The target is the HTH araC/xylS-type domain-containing protein from Pseudomonas aeruginosa, and the binder is a nanobody.

Target sequence: MHLTVRTLRRRLDDEGSSYRLLLDEVRQALAEELLATGAIRLEEIAERLGYGEVSNFSHAFRRWKGMTPRQYRQRRRLDAMS

Starting nanobody sequence: QVQLVESGGGLVQAGGSLRLSCAASGITSDIIVMAWYRQDPGKQRALVARITSSGSTEYDDSVKGRFTISRDNAKNTVHLQMNSLKPEDTAVYYCNALDYVRFERYWGQGTQVTVSS

Co-folded model of the target and the binder:
């Protein structure tokens, strides 16, 4: 299945909140993967996930994980050192 | 389509251990998350543990330190090592997978875990 960003947005508008919840879970998982690399700047991660500003991404991430993206990256780095 | 098959459930005494396994088959290249959920009678399924393809994990607070989720990407399997089991851990446990390209969630059929006192 090949879904573009425009097609996905149109489908969410048409099919309601169930796809919005799933998109949120996918964004969360992708954020975790991108943060785990350690090399990608938070601004770039926010852009790749479709956020206009890093603050919007940080707000969403805090909702998902209970901590900021920067804190999450630091925690992952410390766990890898143990 | 992705198919998930669980195994490893059963009856165990409190304080004992079980290892749940789940094998994914089909088109698995886009699965970003594998997870274990539990369902109590009359309630919605609740996350127990999840793991991403890069190994990022999340646990429900009630199982931290007792359960360990792991994933073998080569075999597309996920495991839940359940130690120090308590009667309140009794539930049906479901394997779950999240496909980030298709935006689909897949479920196994569930495996019963029963912990007697």
């Amino acid at each position: 299945m090949h879904l573009t960003v425009r097609t996905l947005r149109r489908r969410l508008d048409d099919e309601g909140s169930s796809y919005r919840l799933l998109l949120d879970e996918v964004r969360q998982a992708l954020a975790e993967e991108l943060l785990a690399t350690g090399a990608i700047r938070l601004e770039e991660i926010a852009e790749r996930l479709g956020y206009g500003e890093v603050s919007n991404f940080s707000h969403a991430f805090r909702r998902w994980k209970g901590m900021t993206p920067r804190q999450y990256r630091q925690r992952r780095r410390l766990d890898a050192m143990s | 389509q992705v198919q998930l098959v669980e195994s490893g459930g059963g009856l165990v005494q409190a304080g004992g251990s079980l290892r749940l396994s789940c094998a994914a088959s089909g088109i698995t290249s886009d699965i970003i998350v594998m997870a274990w959920y539990r369902q109590d009678p009359g309630k919605q399924r609740a996350l127990v543990a999840r793991i991403t393809s890069s190994g990022s994990t999340e646990y429900d607070d009630s199982v931290k330190g007792r359960f360990t989720i792991s994933r073998d990407n080569a075999k597309n399997t996920v495991h839940l090592q359940m130690n120090s089991l308590k009667p309140e851990d009794t539930a049906v446990y479901y394997c779950n997978a999240l496909d980030y390209v298709r935006f689909e969630r897949y479920w196994g059929q569930g495996t019963q875990v029963t912990v007697s006192s």

Everything below, structures and outcomes alike, is computed by a structure prediction model; none of it has been tested at the bench.

## Step 1: I32Y/F103W

The starting nanobody is the first reference. What happens when CDR1 takes I32Y and CDR3 takes F103W together?

Predicted affinity is much lower, and the reference stays. I32 packs against the target's A29, L30 and E33, while F103 sits among L3, L8, L22, L23 and V26. With both mutations the model no longer settles on a trustworthy pose. Two larger aromatic side chains may be too bulky for these nonpolar surfaces, but the pair cannot say which one matters more.

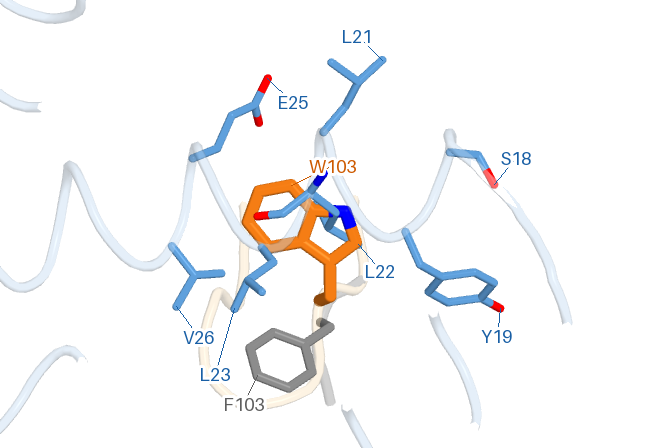
F103W laid onto the earlier design's pose, near target residues L22, L23 and V26; the old side chain is gray, the new one orange and the target's residues blue. In every panel, a dashed line is a polar contact in that particular model; the text goes by what most predictions agree on, which may be fewer bonds.

## Step 2: I32P

What does proline do at position 32 in CDR1?

Predicted affinity is much lower, so the reference is unchanged. In the reference, I32 rests on A29, L30 and E33 of the target; with P32 the placement of the nanobody becomes uncertain. Proline is smaller and stiffens the backbone, which probably suits this loop poorly.

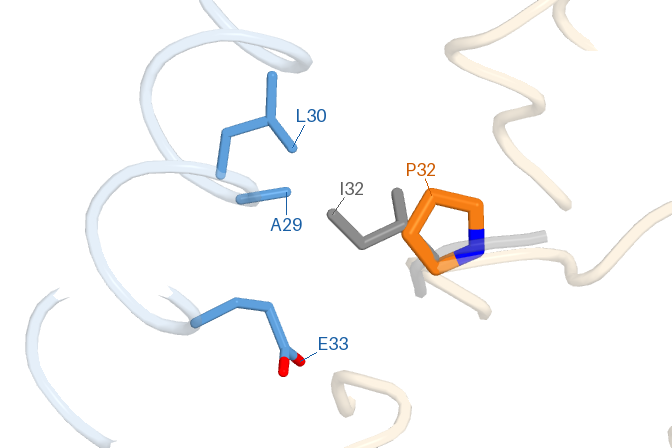
I32P beside target residues A29, L30 and E33.

## Step 3: R105F

R105 is near the end of CDR3. What if it becomes phenylalanine, R105F?

This mutation brings much lower predicted affinity, and the reference holds. R105 forms a salt bridge with the target's E25. Phenylalanine has no charge to offer that acid, a likely reason why the model loses confidence in the complex.

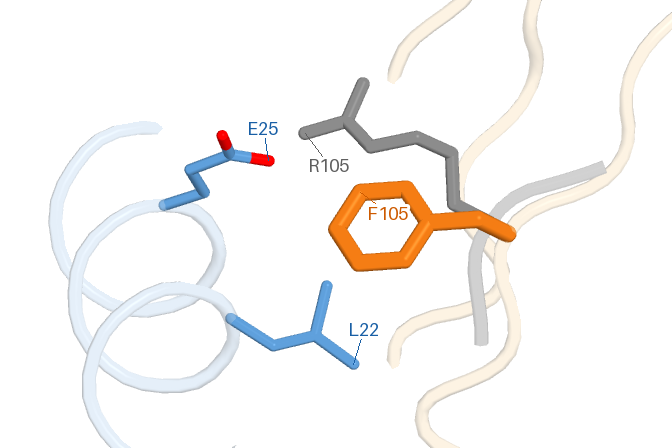
R105F laid onto the earlier design's pose, with target residues L22 and E25.

## Step 4: R102Q

Also in CDR3, what follows from R102Q?

Very little: predicted affinity is about the same, and the mutation is not carried forward. Neither R102 nor Q102 holds a steady contact with the target, although the binder's Y100 now packs on M1. A side chain with no lasting partner can plausibly lose its charge at little cost.

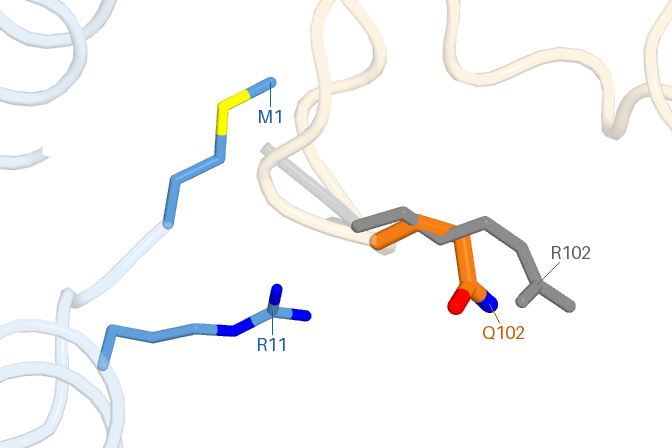
R102Q with target residues M1 and R11 nearby.

## Step 5: R105D

Back at position 105, what if the positive side chain is exchanged for a negative one, R105D?

Predicted affinity is much lower, and the reference remains in place. The original arginine pairs with the acidic E25 of the target. Aspartate would bring like charge towards it, so repulsion is a reasonable inference, and no dependable pose is predicted.

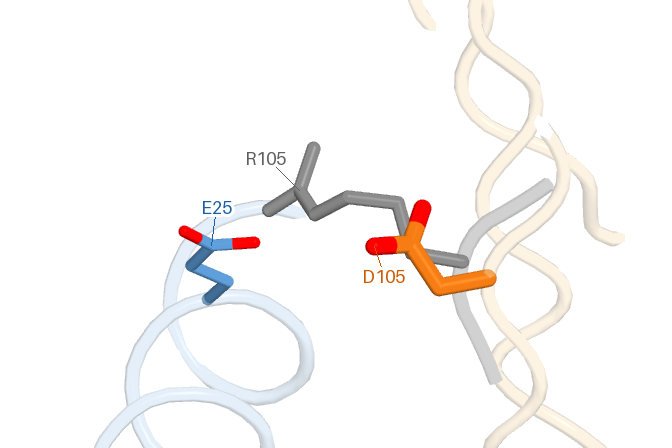
R105D laid onto the earlier design's pose, facing target residue E25.

## Step 6: I32M

Can methionine stand in for isoleucine in CDR1, as I32M?

Predicted affinity is lower, though the drop is smaller than with proline, and the reference stays. I32 covers A29, L30 and E33, whereas M32 comes without a reliable pose. Methionine is also nonpolar, so the difference may lie in its longer, unbranched shape.

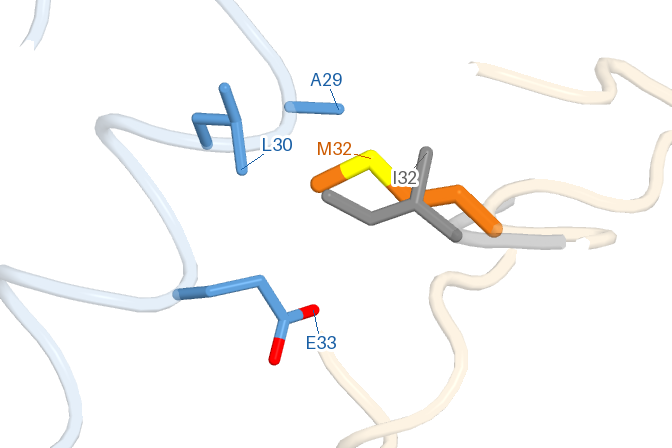
I32M beside target residues A29, L30 and E33.

## Step 7: I32M/S54H

What if the same CDR1 mutation is joined by S54H in CDR2?

Predicted affinity is again lower, and neither mutation is kept. S54 hydrogen-bonds to the target's E33 through both its side chain and its backbone; the variant's pose is too uncertain to show what H54 does instead. Since I32M alone also lowers the prediction, the share due to histidine stays unknown.

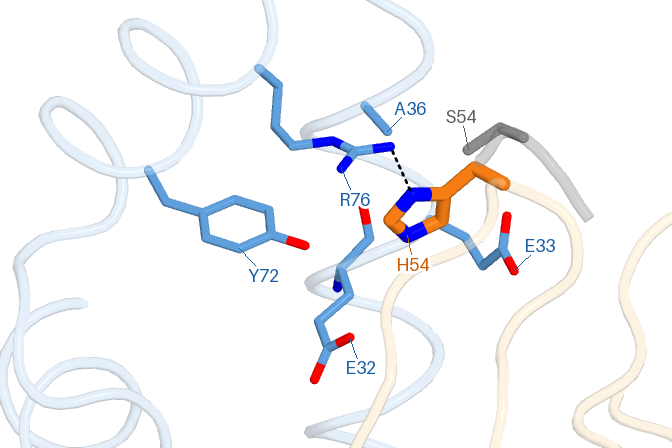
S54H with target residues E32, E33, A36, Y72 and R76.

## Step 8: I32Y/T52K

How does the reference respond to I32Y in CDR1 combined with T52K in CDR2?

The response is a much lower predicted affinity, leaving the reference as it was. I32 packs on A29, L30 and E33, and T52 hydrogen-bonds to E33. The model gives no firm placement for either replacement. Tyrosine's added bulk is one possible cause, but the two effects cannot be separated here.

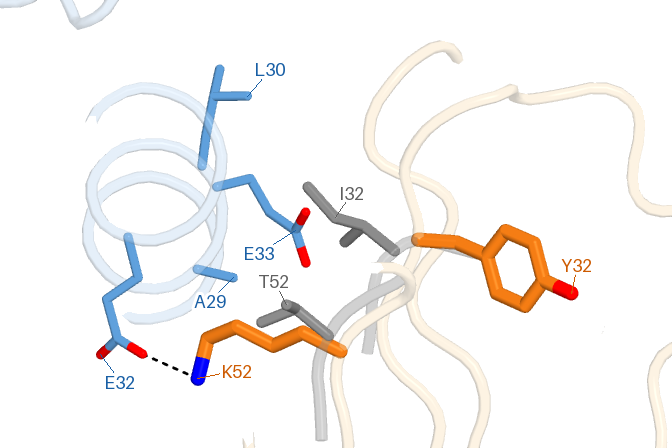
I32Y and T52K beside target residues A29, L30, E32 and E33.

## Step 9: S54H/R102I

What does S54H do when paired with R102I in CDR3?

Predicted affinity is lower, and the reference does not change. H54 packs on the target's E33 but loses both hydrogen bonds that S54 made there, and T52 loses its own bond to E33. Elsewhere, I102 gains a backbone hydrogen bond to R11, and Y100 reaches M1. The lost polar contacts at E33 may outweigh these gains, though the pair leaves the blame shared.

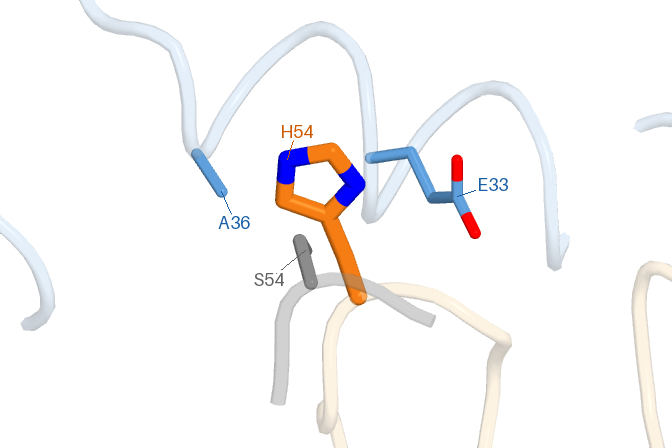
S54H with target residues E33 and A36.

## Step 10: S56P/R102V

What if CDR2 takes S56P while CDR3 takes R102V?

The pair has lower predicted affinity and is set aside. S56 hydrogen-bonds to the target's Y72; P56 only grazes E32, Y72 and R76. V102 brushes R11, and S53 gains a backbone hydrogen bond to E33. Proline's side chain cannot hydrogen-bond, which may contribute, but R102V cannot be ruled out.

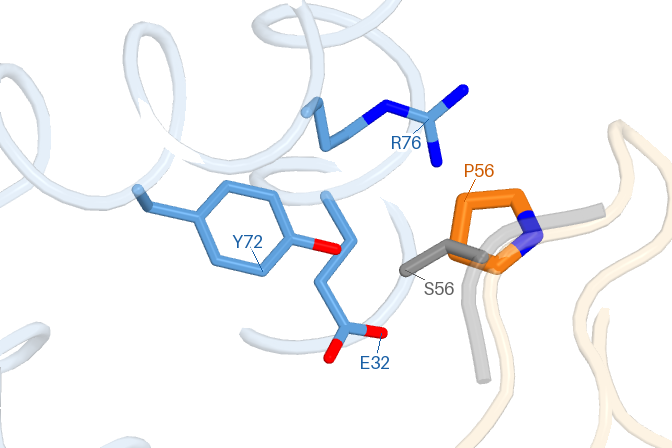
S56P beside target residues E32, Y72 and R76.

## Step 11: R102K

What if position 102 keeps its positive charge but changes shape, as R102K?

Predicted affinity is about the same, and the reference continues without the mutation. Like arginine, K102 finds no lasting partner on the target. S56 now packs on E32, without a clear effect on the result. The position appears tolerant of polar side chains.

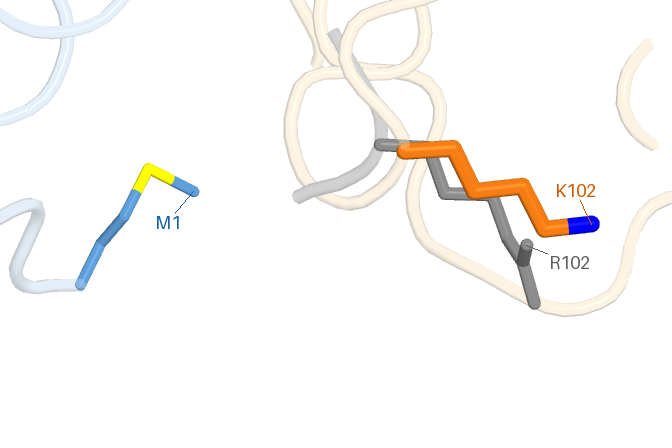
R102K with target residue M1.

## Step 12: V33T/E104V

What comes of changing V33T in CDR1 and E104V in CDR3 at once?

Predicted affinity is lower, so the reference stands. Both original residues have only marginal contacts, V33 with A29 and E104 with L22, and the new pose is unreliable. Those slight contacts do not explain the drop, nor do they show which mutation causes it.

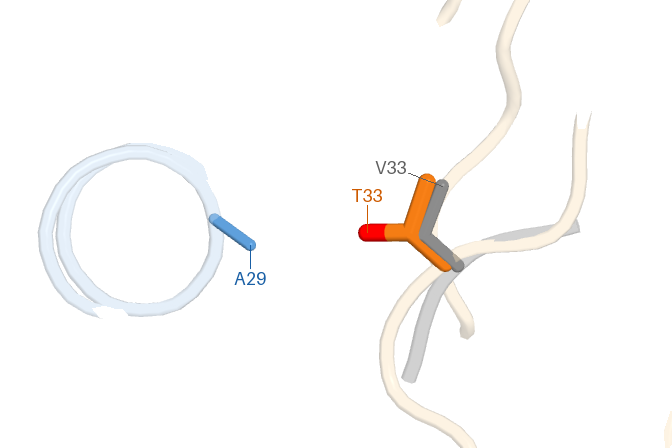
V33T beside target residue A29.

## Step 13: T52A

What happens if T52 in CDR2 is trimmed to alanine, T52A?

Predicted affinity is about the same, and the reference is retained. The hydrogen bond from T52 to E33 disappears, leaving A52 lightly against E32. Other contacts rearrange: R50 pairs with E25 instead of E32, S54 packs on E32, S56 hydrogen-bonds to K65, and I32 no longer packs on E33. These shifts may offset the lost bond.

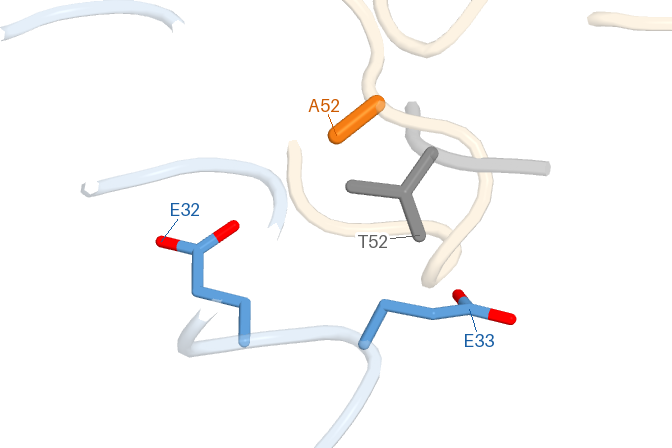
T52A with target residues E32 and E33.

## Step 14: E104T

What if E104 in CDR3 becomes threonine, E104T, with no other change?

Predicted affinity is higher, and this design becomes the new reference. T104 touches L22 as lightly as E104 did. S56 gains a hydrogen bond to E32 and packs on it, while S53 loses its bond to E33 and E58 its salt bridge with K65. Removing a charge beside nonpolar L22 may help, but the mixed contacts do not settle the matter.

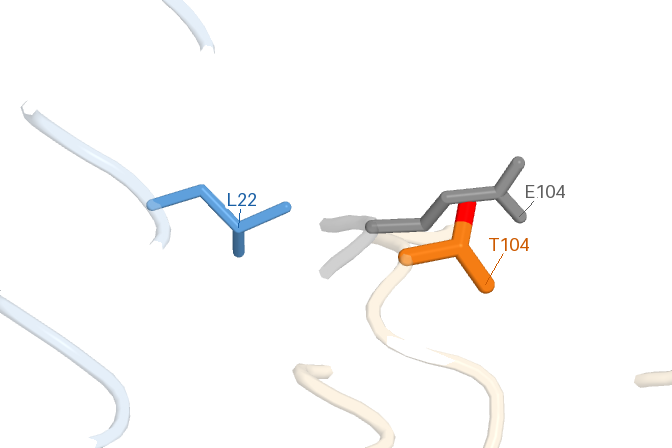
E104T beside target residue L22.

## Step 15: E58D

Starting from the new reference, what does the shorter acid do in CDR2, as E58D?

Predicted affinity is higher again, and the mutation is carried forward. E58 hydrogen-bonds to the target's Q28. D58 keeps that bond and adds packing and a salt bridge with K65, while sitting near the like charge of E32. T52 also packs on E32. The regained pairing of opposite charges is a likely contributor.

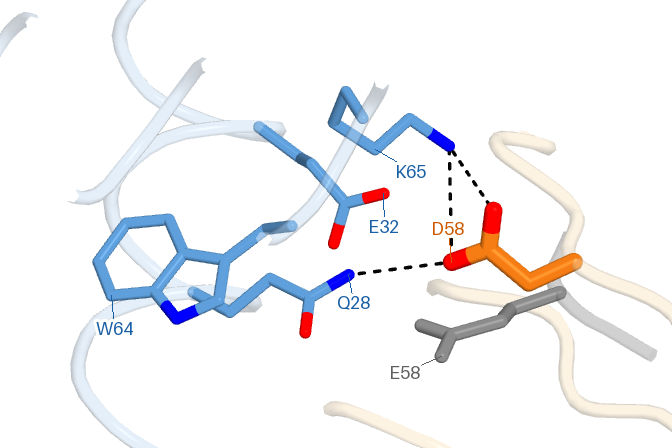
E58D with target residues Q28, E32, W64 and K65.

## Step 16: I32V/R105K

What if I32V in CDR1 and R105K in CDR3 arrive together?

The pair gives higher predicted affinity, and both mutations enter the reference. V32 still packs on A29 and E33, though no longer on L30. K105 preserves the salt bridge with E25 and the packing on L22. Y100 now packs on M1, and F103 on T7. Both replacements keep the character of the originals, which fits the result, but the gain cannot be divided between them.

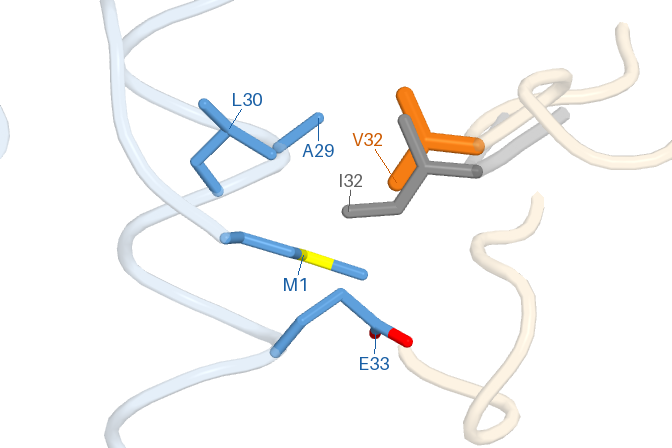
I32V with target residues M1, A29, L30 and E33.

## Step 17: S56T

How does S56T in CDR2, a change that adds one methyl group, fare?

Predicted affinity is lower, and the reference keeps its serine. S56 hydrogen-bonds to E32, K65 and Y72 and packs on E32; T56 bonds to Y72 and R76 only. Nearby, S54 loses its hydrogen bonds to R76, and T57 loses its backbone bond to K65. The extra bulk may disturb this polar cluster.

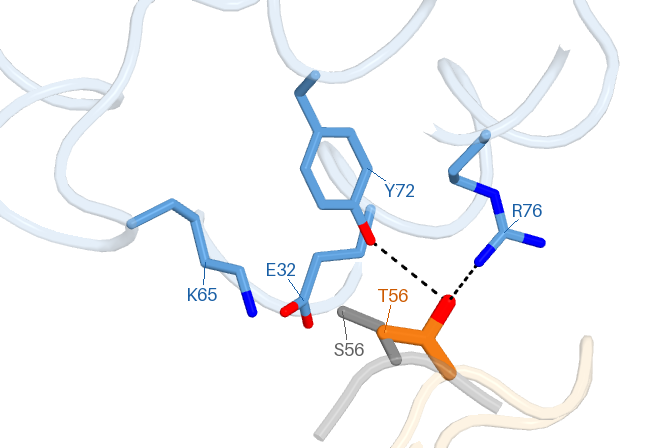
S56T beside target residues E32, K65, Y72 and R76.

## Step 18: T104P

What if the threonine now at position 104 gives way to proline, T104P?

Predicted affinity is much lower, and the reference is untouched. T104 only skims L22, so a lost contact hardly accounts for the size of the drop. Proline's rigidity may instead disturb CDR3, whose pose is no longer predicted with confidence.

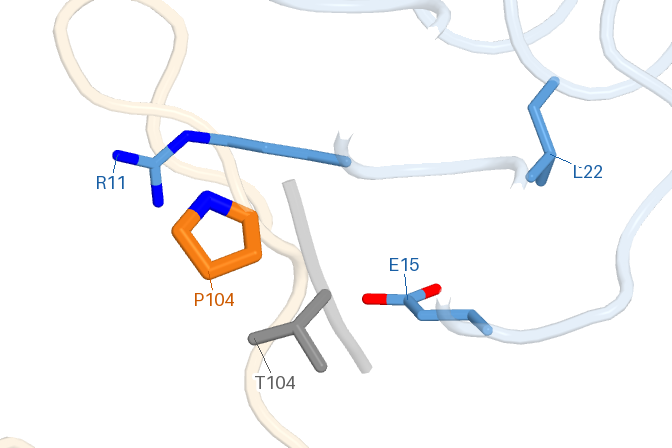
T104P with target residues R11, E15 and L22.

## Step 19: R50S/S56Y

What do R50S and S56Y, both in CDR2, do together?

Predicted affinity is much lower, and the reference stays. R50 forms a salt bridge with E32, despite lying near the like charge of K65, and S56 bonds to E32, K65 and Y72. Serine cannot replace arginine's charge, and tyrosine is far bulkier than serine. Either could unsettle the pose; the pair does not reveal which.

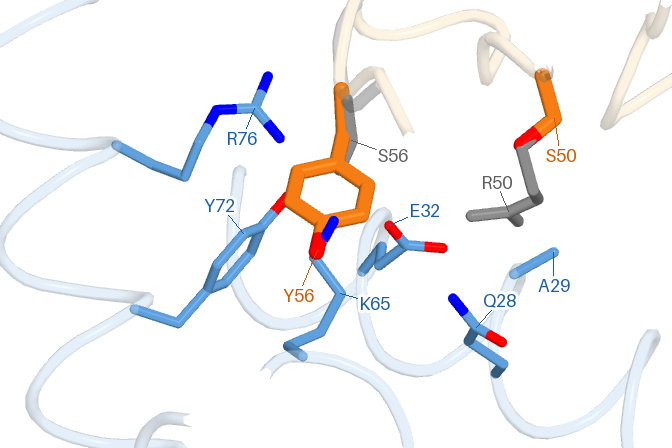
R50S and S56Y laid onto the earlier design's pose, among target residues Q28, A29, E32, K65, Y72 and R76.

## The final design

Which design stands at the end? It is the reference from step 16, carrying I32V, E58D, E104T and R105K. Its predicted affinity is much higher than that of the starting nanobody, and its interface is predicted with confidence.

Final nanobody sequence: QVQLVESGGGLVQAGGSLRLSCAASGITSDIVVMAWYRQDPGKQRALVARITSSGSTDYDDSVKGRFTISRDNAKNTVHLQMNSLKPEDTAVYYCNALDYVRFTKYWGQGTQVTVSS

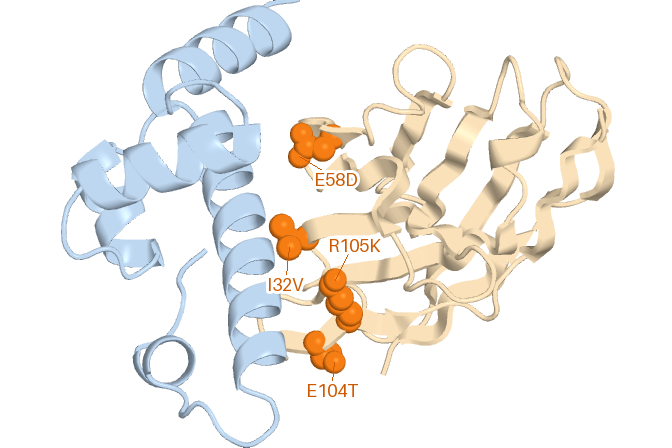
The whole final complex, with the target pale blue, the nanobody pale orange and the side chains that differ from the start shown as orange spheres.

## What does this target want from a binder?

The predictions favor a nonpolar core flanked by matched charges. In CDR3, F103 packs among T7, Y19, L22, L23 and V26, with L98 on E25 and V26 and Y100 on M1 and L30. Tryptophan at 103 was tried only alongside I32Y, so its own effect is open. At position 32, a compact, branched, nonpolar side chain is favored: isoleucine or valine, rather than methionine or proline. Tyrosine also looks unpromising, though it was never tested alone.

Charge matters most clearly at position 105, where a positive side chain faces E25; phenylalanine and aspartate both fare badly. At 58, aspartate is favored over glutamate and pairs with K65. R50 pairs with E32 and seems worth keeping, though its loss was tested only together with S56Y.

Around E32, E33, K65, Y72 and R76, small polar side chains do well. Serine is favored over threonine at 56, and S54 is best left alone, although histidine there was never isolated. T52 tolerates alanine. Position 102 accepts glutamine or lysine, while its nonpolar variants came only in losing pairs. At 104, threonine is favored over glutamate and proline is to be avoided; valine remains unresolved because it came with V33T.